# Fitting a helical minibinder to a cold-shock domain

The surface this binder covers is a sheet of β-strands with exposed aromatic rings, bordered by a glutamate and several arginines. It belongs to a cold-shock domain (CSD)-containing protein from Paenibacillus.

Target sequence: MEATGKVEYYDVDRGFGFVGCAGIDGTVFVHASNVRTEGTTLQVGDTVALDIVPGDRRPVGKRVTLIYGG

Starting binder, 75 residues: GEGEEEEEKIRLLLLILLPLLERAIENGDDEAIDIITEIALKIHRRIRYSRYKGSWKEVFDEIMRQIAQYELRRQ

Predicted starting complex, target first:
């Protein structure tokens, strides 16, 4: 499912974060391996495009790209 | 100041959340983990741009680290 979300938390050193998306109860988990940013990383407040993939627990974000820095 | 008092309240709240999270992870209580995650992130939204990050940030980062480790294990 293609969506837009806002980065609520991102740990650059460990390579993970949580993204809030409209219409999603809770947040989407993102691993750095699924982030498509060349030479930059995500930070709190960034607006991203992502594919939301449902799972047994928490949705996972894939093909995450920066739209706008917050 | 008022900002410092709010940060101290936040630190104390996070110190309460941490053992609750640890217990939820030990028990595999997915609902509790999800609730704790959302509480922690709501607290973060309130204070994330604060200049006084030392006392609460270390506890917050540990909470998020444990949640992320659980998420990675469950994939």
């Amino acid at each position: 499912m293609e969506a837009t979300g806002k980065v609520e938390y991102y740990d650059v050193d460990r390579g993970f974060g949580f993204v809030g998306c409209a219409g999603i109860d809770g947040t989407v988990f993102v691993h750095a391996s699924n982030v498509r940013t060349e030479g930059t990383t995500l930070q709190v407040g960034d607006t991203v495009a992502l594919d939301i993939v449902p799972g047994d627990r928490r949705p996972v974000g894939k093909r995450v790209t920066l739209i706008y820095g917050g | 100041g008022e900002g410092e008092e709010e940060e101290e309240k936040i630190r104390l709240l996070l110190l309460i959340l941490l053992p609750l999270l640890e217990r939820a992870i030990e028990n595999g209580d997915d609902e509790a983990i999800d609730i704790i995650t959302e509480i922690a992130l709501k607290i973060h939204r309130r204070i994330r741009y604060s200049r006084y990050k030392g006392s609460w940030k270390e506890v917050f980062d540990e909470i998020m680290r444990q949640i992320a480790q659980y998420e990675l294990r469950r994939q």

The binder lays its second and third helices across target Y9, F16, F18 and F29, while its charged side chains reach target E8, R57 and R58. Each mutant is made from the current lead, the best design so far, and compared with it. All structures and binding effects here are computed, and none has been tested experimentally.

## 1. Y70E

Binder Y70, on helix 3, rests against target R57. What happens when Y70E offers that arginine a negative charge?

Predicted affinity decreases sharply. E70 only grazes the arginine and forms no salt bridge, so the mutation probably gives up a useful aromatic surface for little in return.

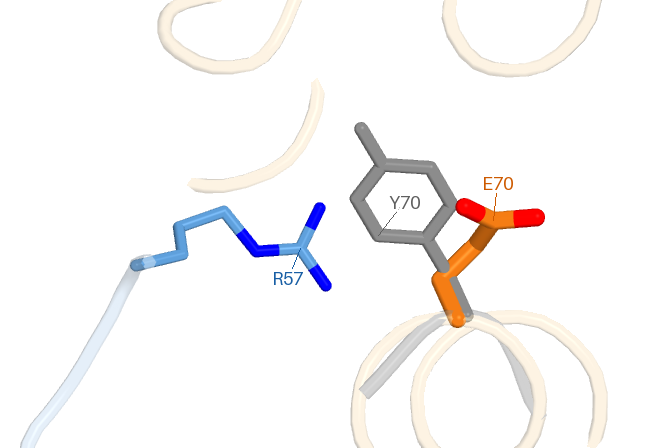
Y70E beside target R57, with the old side chain in gray, the new one in orange and target residues in blue. Throughout, dashed lines are the polar contacts of just the one model drawn; the text counts only contacts that most of the models share.

## 2. F60L

Binder F60, also on helix 3, lies against target Y9. How does F60L, a smaller hydrophobic side chain, fare?

The predicted effect is positive, and this mutant becomes the current lead. L60 makes only light contact with the tyrosine. Leucine may fit more easily, but the contacts alone do not explain the gain.

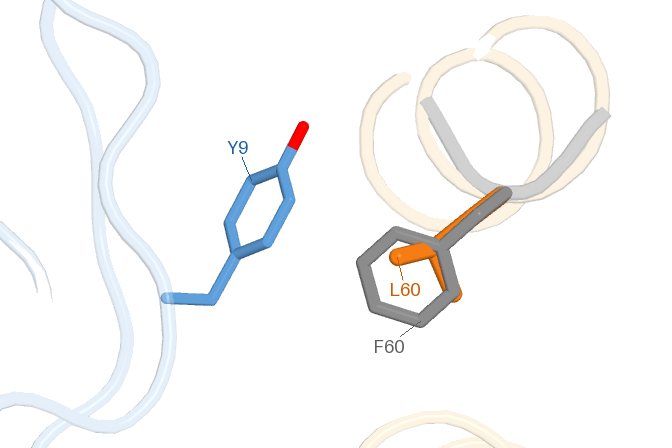
F60L beside target Y9.

## 3. D61K

Binder D61 hydrogen-bonds to target Y9. What does reversing its charge with D61K do?

Predicted affinity is lower, so D61 stays. K61 merely brushes target Y9 and D11, and binder T37 loses its hold on target R58. Lysine cannot accept a hydrogen bond from the tyrosine hydroxyl as aspartate can, which may account for the loss.

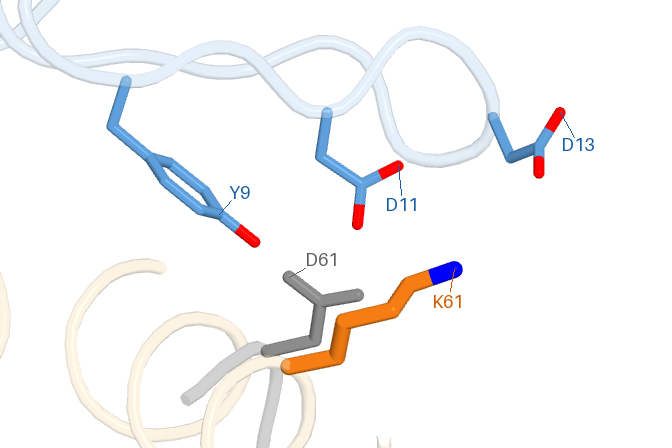
D61K with target Y9, D11 and D13.

## 4. H44F, K53G, Q69D and E71L

Binder H44, on helix 2, hydrogen-bonds to the backbone of target E8 and touches target V44. Binder E71, on helix 3, meets target F29 and forms salt bridges with target R57 and R58. Binder K53 and Q69 have no steady target contact. What comes of combining H44F, K53G, Q69D and E71L?

Predicted affinity increases, and all four mutations join F60L in the current lead. F44 settles against target E8, Y9 and V44, and L71 against target F18 and F29, while G53 and D69 remain off the interface. Covering more aromatic surface plausibly outweighs the lost polar bonds, though no single mutation can take the credit.

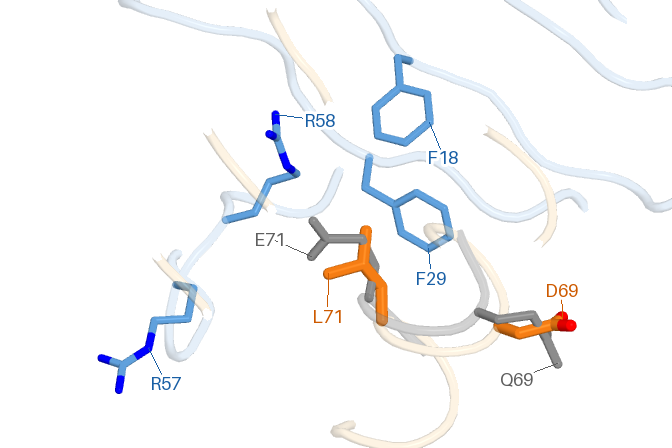
E71L and Q69D with target F18, F29, R57 and R58.

## 5. E38K, L60F, R65E and R74E

Binder E38, on helix 2, hydrogen-bonds to target T27 and pairs with target R58, while binder L60 touches target Y9. Binder R65 and R74 sit near like charges, target R14 and R57 respectively. What if all three charges are reversed and L60F restores the phenylalanine?

The predicted effect is strongly negative, and the binder shifts. E65 gains a salt bridge to target R14, but E74 hardly reaches target R57 and K38 has no steady partner. Losing the E38 network is a likely cause, and undoing F60L may add to it.

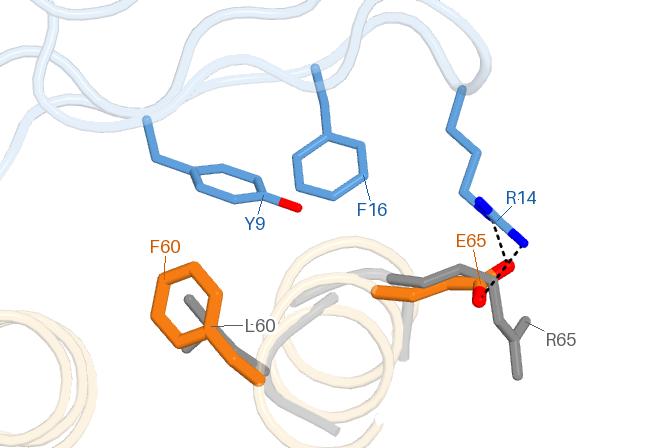
R65E and L60F with target Y9, R14 and F16.

## 6. D30Y, L41G, R65W and A68Y

Binder L41 covers target Y9, F18 and T27, and binder A68 fits against target F16 and F29. At the edges, binder D30 pairs with target R57 and binder R65 touches target R14. How does the interface respond to glycine at 41 and large rings at the other three positions?

Predicted affinity is much lower, and the binder adopts a different pose. None of the new rings finds a steady contact, while G41 makes a backbone hydrogen bond to target T27. Removing the leucine probably hollows out the interface, and tyrosine may be too large for the alanine's space.

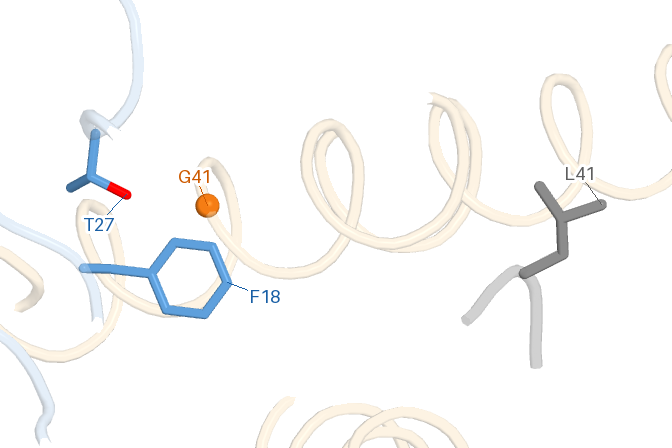
L41G with target F18 and T27, the old binder laid onto the new pose.

## 7. E38D, R45E, R48Y and L72Y

Binder R45 and R48 form salt bridges with target E8. Binder E38 reaches target G26, T27 and R58, and binder L72 lies against target F29 and H31. What follows from shortening E38, making position 45 acidic and placing tyrosines at 48 and 72?

Predicted affinity decreases steeply, and the modeled binder finds no reliable placement, so new contacts cannot be read. One plausible cause is that target E8 loses its positive partners and is offered another acid.

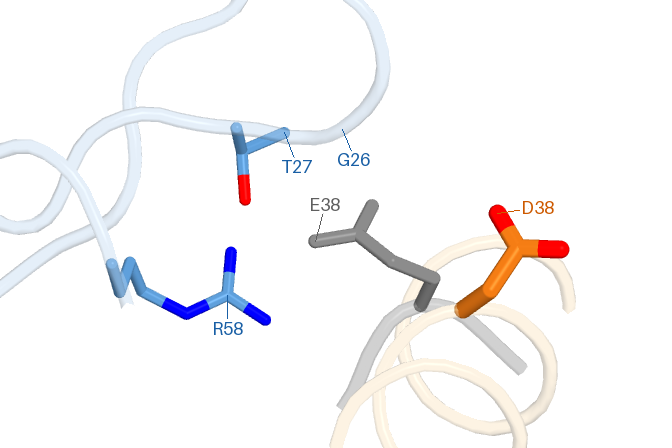
E38D with target G26, T27 and R58, the mutant laid onto the current lead's pose.

## 8. L41V, R45E, R48Y and L72K

Binder L41 and L72 cover the target's aromatic patch, while binder R45 and R48 hold target E8. How do R45E and R48Y behave alongside L41V and L72K?

The predicted effect is again strongly negative, with no dependable pose. The shared arginine replacements are natural suspects, but a shorter side chain at 41 and a charge beside target F29 could also contribute.

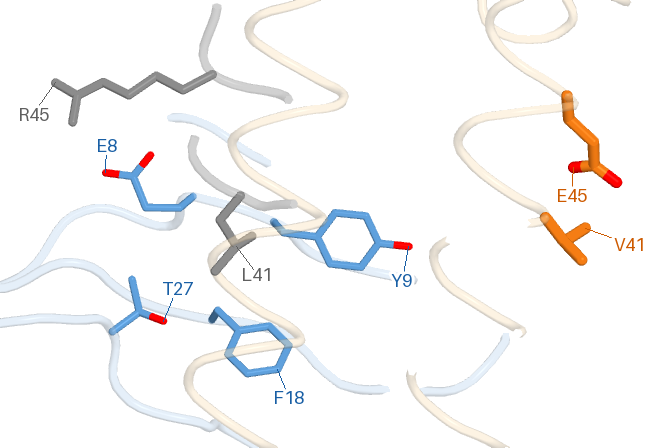
L41V and R45E with target E8, Y9, F18 and T27, the mutant laid onto the current lead's pose.

## 9. D34S, D61I, I67H and L72N

Binder D34 pairs with target R58, and binder D61 hydrogen-bonds to target Y9. Binder I67 skims target F18, and binder L72 contacts target F29 and H31. What if both acids become neutral and both hydrophobic residues become polar?

Predicted affinity is far lower, and the binder's position becomes uncertain. The set probably weakens polar anchoring and hydrophobic cover together, although the individual effects cannot be separated.

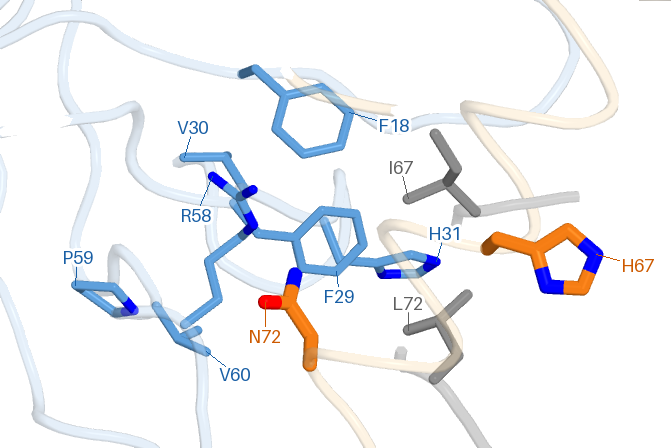
L72N and I67H near target F18, F29, H31 and R58, the mutant laid onto the current lead's pose.

## 10. E38D, L41M, D61Y and R65L

Binder E38 and L41 both meet target T27, binder L41 and D61 contact target Y9, and binder R65 lies beside target R14. How does a shorter acid at 38 fare with methionine, tyrosine and leucine at the other sites?

Predicted affinity decreases. D38 keeps the salt bridge to target R58 but loses the hydrogen bonds to target T27, suggesting that glutamate's reach matters. M41 touches target E8, Y9 and F18, Y61 meets target Y9 without a hydrogen bond, and L65 stays against target R14. Binder R48 also lets go of target E8, so lost polar bonds may explain the decline.

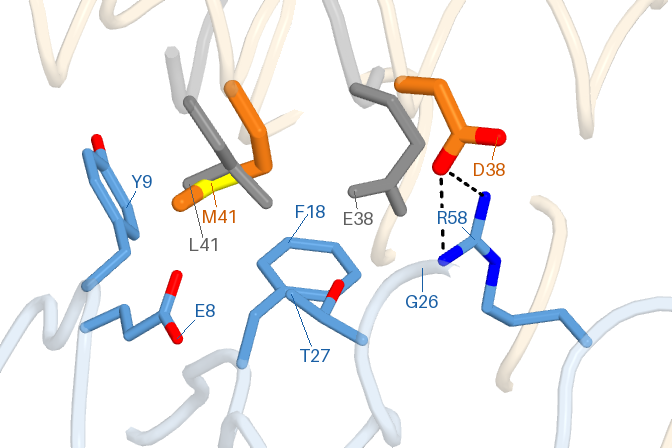
L41M and E38D with target E8, Y9, F18, G26, T27 and R58.

## 11. I67W

Binder I67, on helix 3, only just reaches target F18. What does the much larger side chain of I67W do there?

The predicted effect is large and negative. W67 presses against target F18 and R58, but binder T37 loses contact with those same residues, and binder D34 loses its backbone hydrogen bond with the arginine. The ring seems to gain its place by crowding out helix 2.

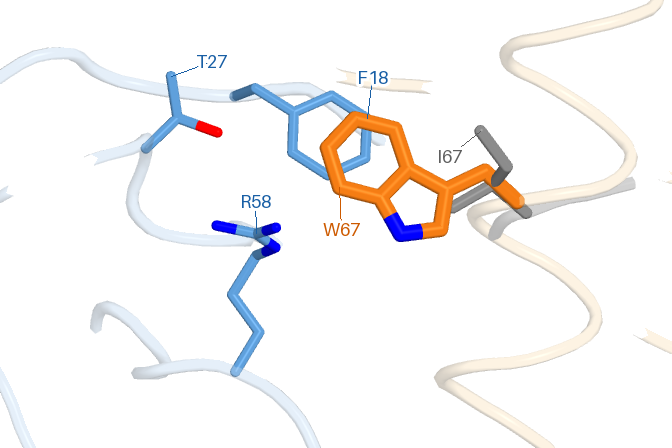
I67W with target F18, T27 and R58.

## 12. D30S, E38L, D61N and R65K

Binder D30 and E38 form salt bridges with target R57 and R58 respectively. Binder D61 bonds to target Y9, and binder R65 touches target R14. What happens when all three acids become neutral and R65 becomes lysine?

This mutant's predicted affinity is lower. N61 preserves the hydrogen bond and K65 the contact, but S30 scarcely meets target R57, and L38 retains only target G26. Binder R48 also loses its bonds to target E8. Leucine's inability to replace the polar bonds of E38 is a likely contributor.

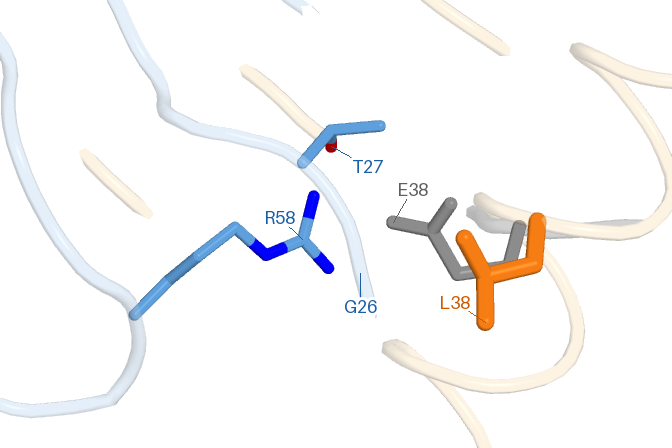
E38L with target G26, T27 and R58.

## 13. D30S

Binder D30, early in helix 2, forms a salt bridge with target R57. What does D30S do alone?

Predicted affinity is essentially unchanged, and the current lead stays. S30 has no steady target contact, while binder Y70 and L71 pick up target R57 and R58 respectively. The salt bridge appears dispensable, which points to the other mutations for the previous mutant's decline.

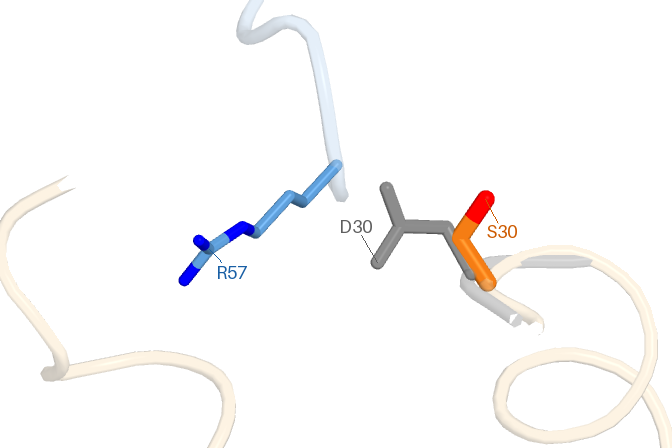
D30S beside target R57.

## 14. I67M

Binder I67 makes only glancing contact with target F18. How does I67M, slimmer and more flexible than tryptophan, compare with the current lead?

Predicted affinity is much lower. Like tryptophan, M67 contacts target F18 and R58, and binder D34 again loses its backbone hydrogen bond with that arginine. That bond also disappears with D30S at no evident cost, so it cannot be the whole explanation. The site may simply suit isoleucine's compact, branched shape.

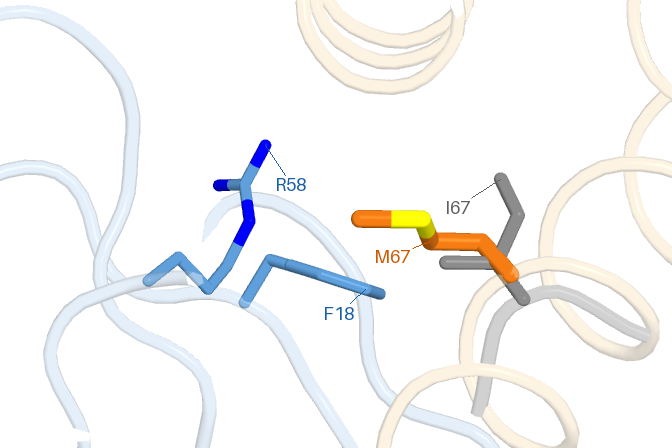
I67M with target F18 and R58.

## 15. R48L

From the loop after helix 2, binder R48 forms a salt bridge with target E8, hydrogen-bonds to its backbone and touches target V44. What is the effect of the hydrophobic replacement R48L?

There is a large decrease in predicted affinity. L48 makes no bonds to target E8 and only faint contact with target V44. Arginine's length, charge and hydrogen-bond donors seem well matched to this site, and their loss may also help explain mutants 7 and 8.

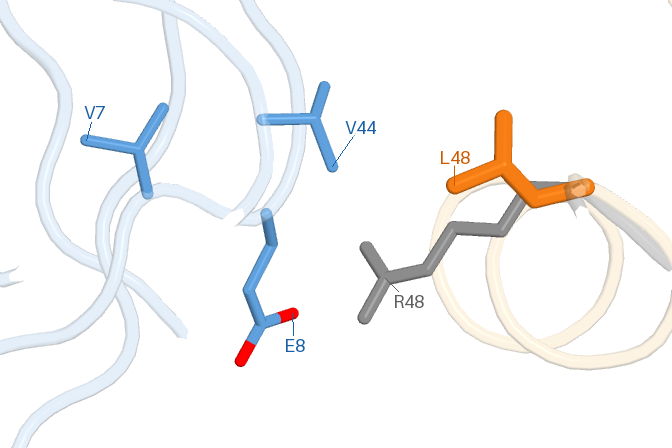
R48L with target V7, E8 and V44.

## 16. T37I, M64D, A68V and R74E

Binder M64 spans target Y9, F16 and F18. Binder T37 meets target F18 and R58, binder A68 meets target F16 and F29, and binder R74 sits near target R57. What comes of acids at 64 and 74, with larger hydrophobic residues at 37 and 68?

The predicted effect is strongly negative, and no trustworthy pose emerges. Burying an aspartate among aromatic rings is probably costly, though crowding at 37 or 68 may contribute.

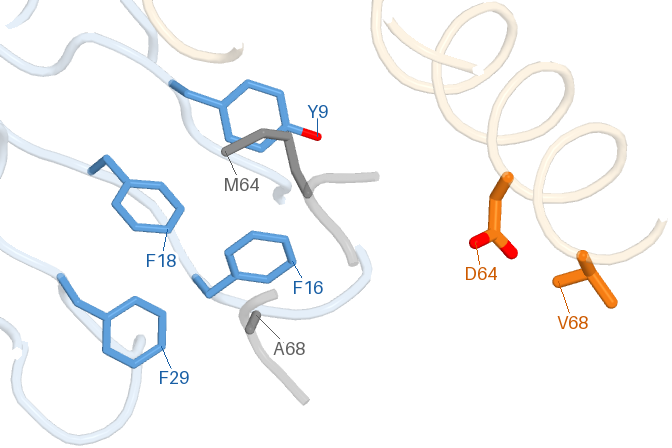
M64D and A68V with target Y9, F16, F18 and F29, the mutant laid onto the current lead's pose.

## 17. D30Q

Binder D30 pairs its charge with target R57. What does the longer, neutral side chain of D30Q change?

Predicted affinity stays about the same, so the mutation is not carried forward. Q30 lies against target R57 and hydrogen-bonds to its backbone. Together with D30S, this suggests that position 30 does not need a charge.

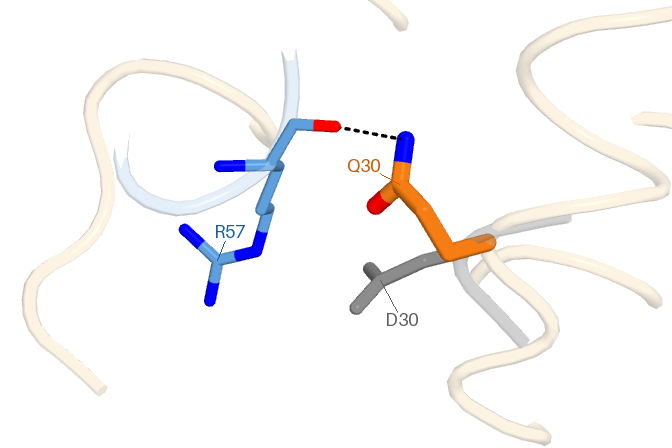
D30Q beside target R57.

## The final design

The best design overall is mutant 4, which carries H44F, K53G, F60L, Q69D and E71L. Its predicted affinity is higher than the starting binder's, and its interface is modeled with confidence.

Final sequence: GEGEEEEEKIRLLLLILLPLLERAIENGDDEAIDIITEIALKIFRRIRYSRYGGSWKEVLDEIMRQIADYLLRRQ

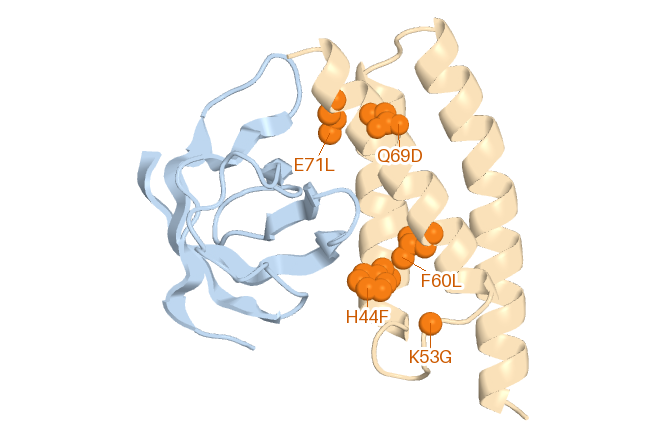
The final complex, with the target in pale blue, the binder in pale orange and the side chains that differ from the start as orange spheres.

## What this target wants from a binder

The predictions favor hydrophobic cover over target Y9, F16, F18 and F29, supplied by binder L41, F44, L60, M64, L71, L72 and the small A68. Of these, only leucine at 60 is supported by a single mutation. The rest are inferred from contacts and combined mutations.

Around that center, they favor polar side chains with enough reach. The clearest case is binder R48, which joins R45 in holding target E8. Binder D34 and E38 supply acids for target R58, with the glutamate also reaching target T27, and binder position 61 suits a hydrogen-bond acceptor for target Y9. Binder position 30 tolerates serine or glutamine.

The predictions argue against glutamate at binder position 70, lysine at 61, leucine at 48, and tryptophan or methionine in place of I67. Combinations that strip away hydrophobic cover or put charges into it also fare poorly. An added contact or a nearby opposite charge is not enough here, and the favored side chains fit the aromatic patch while leaving the main polar anchors in place.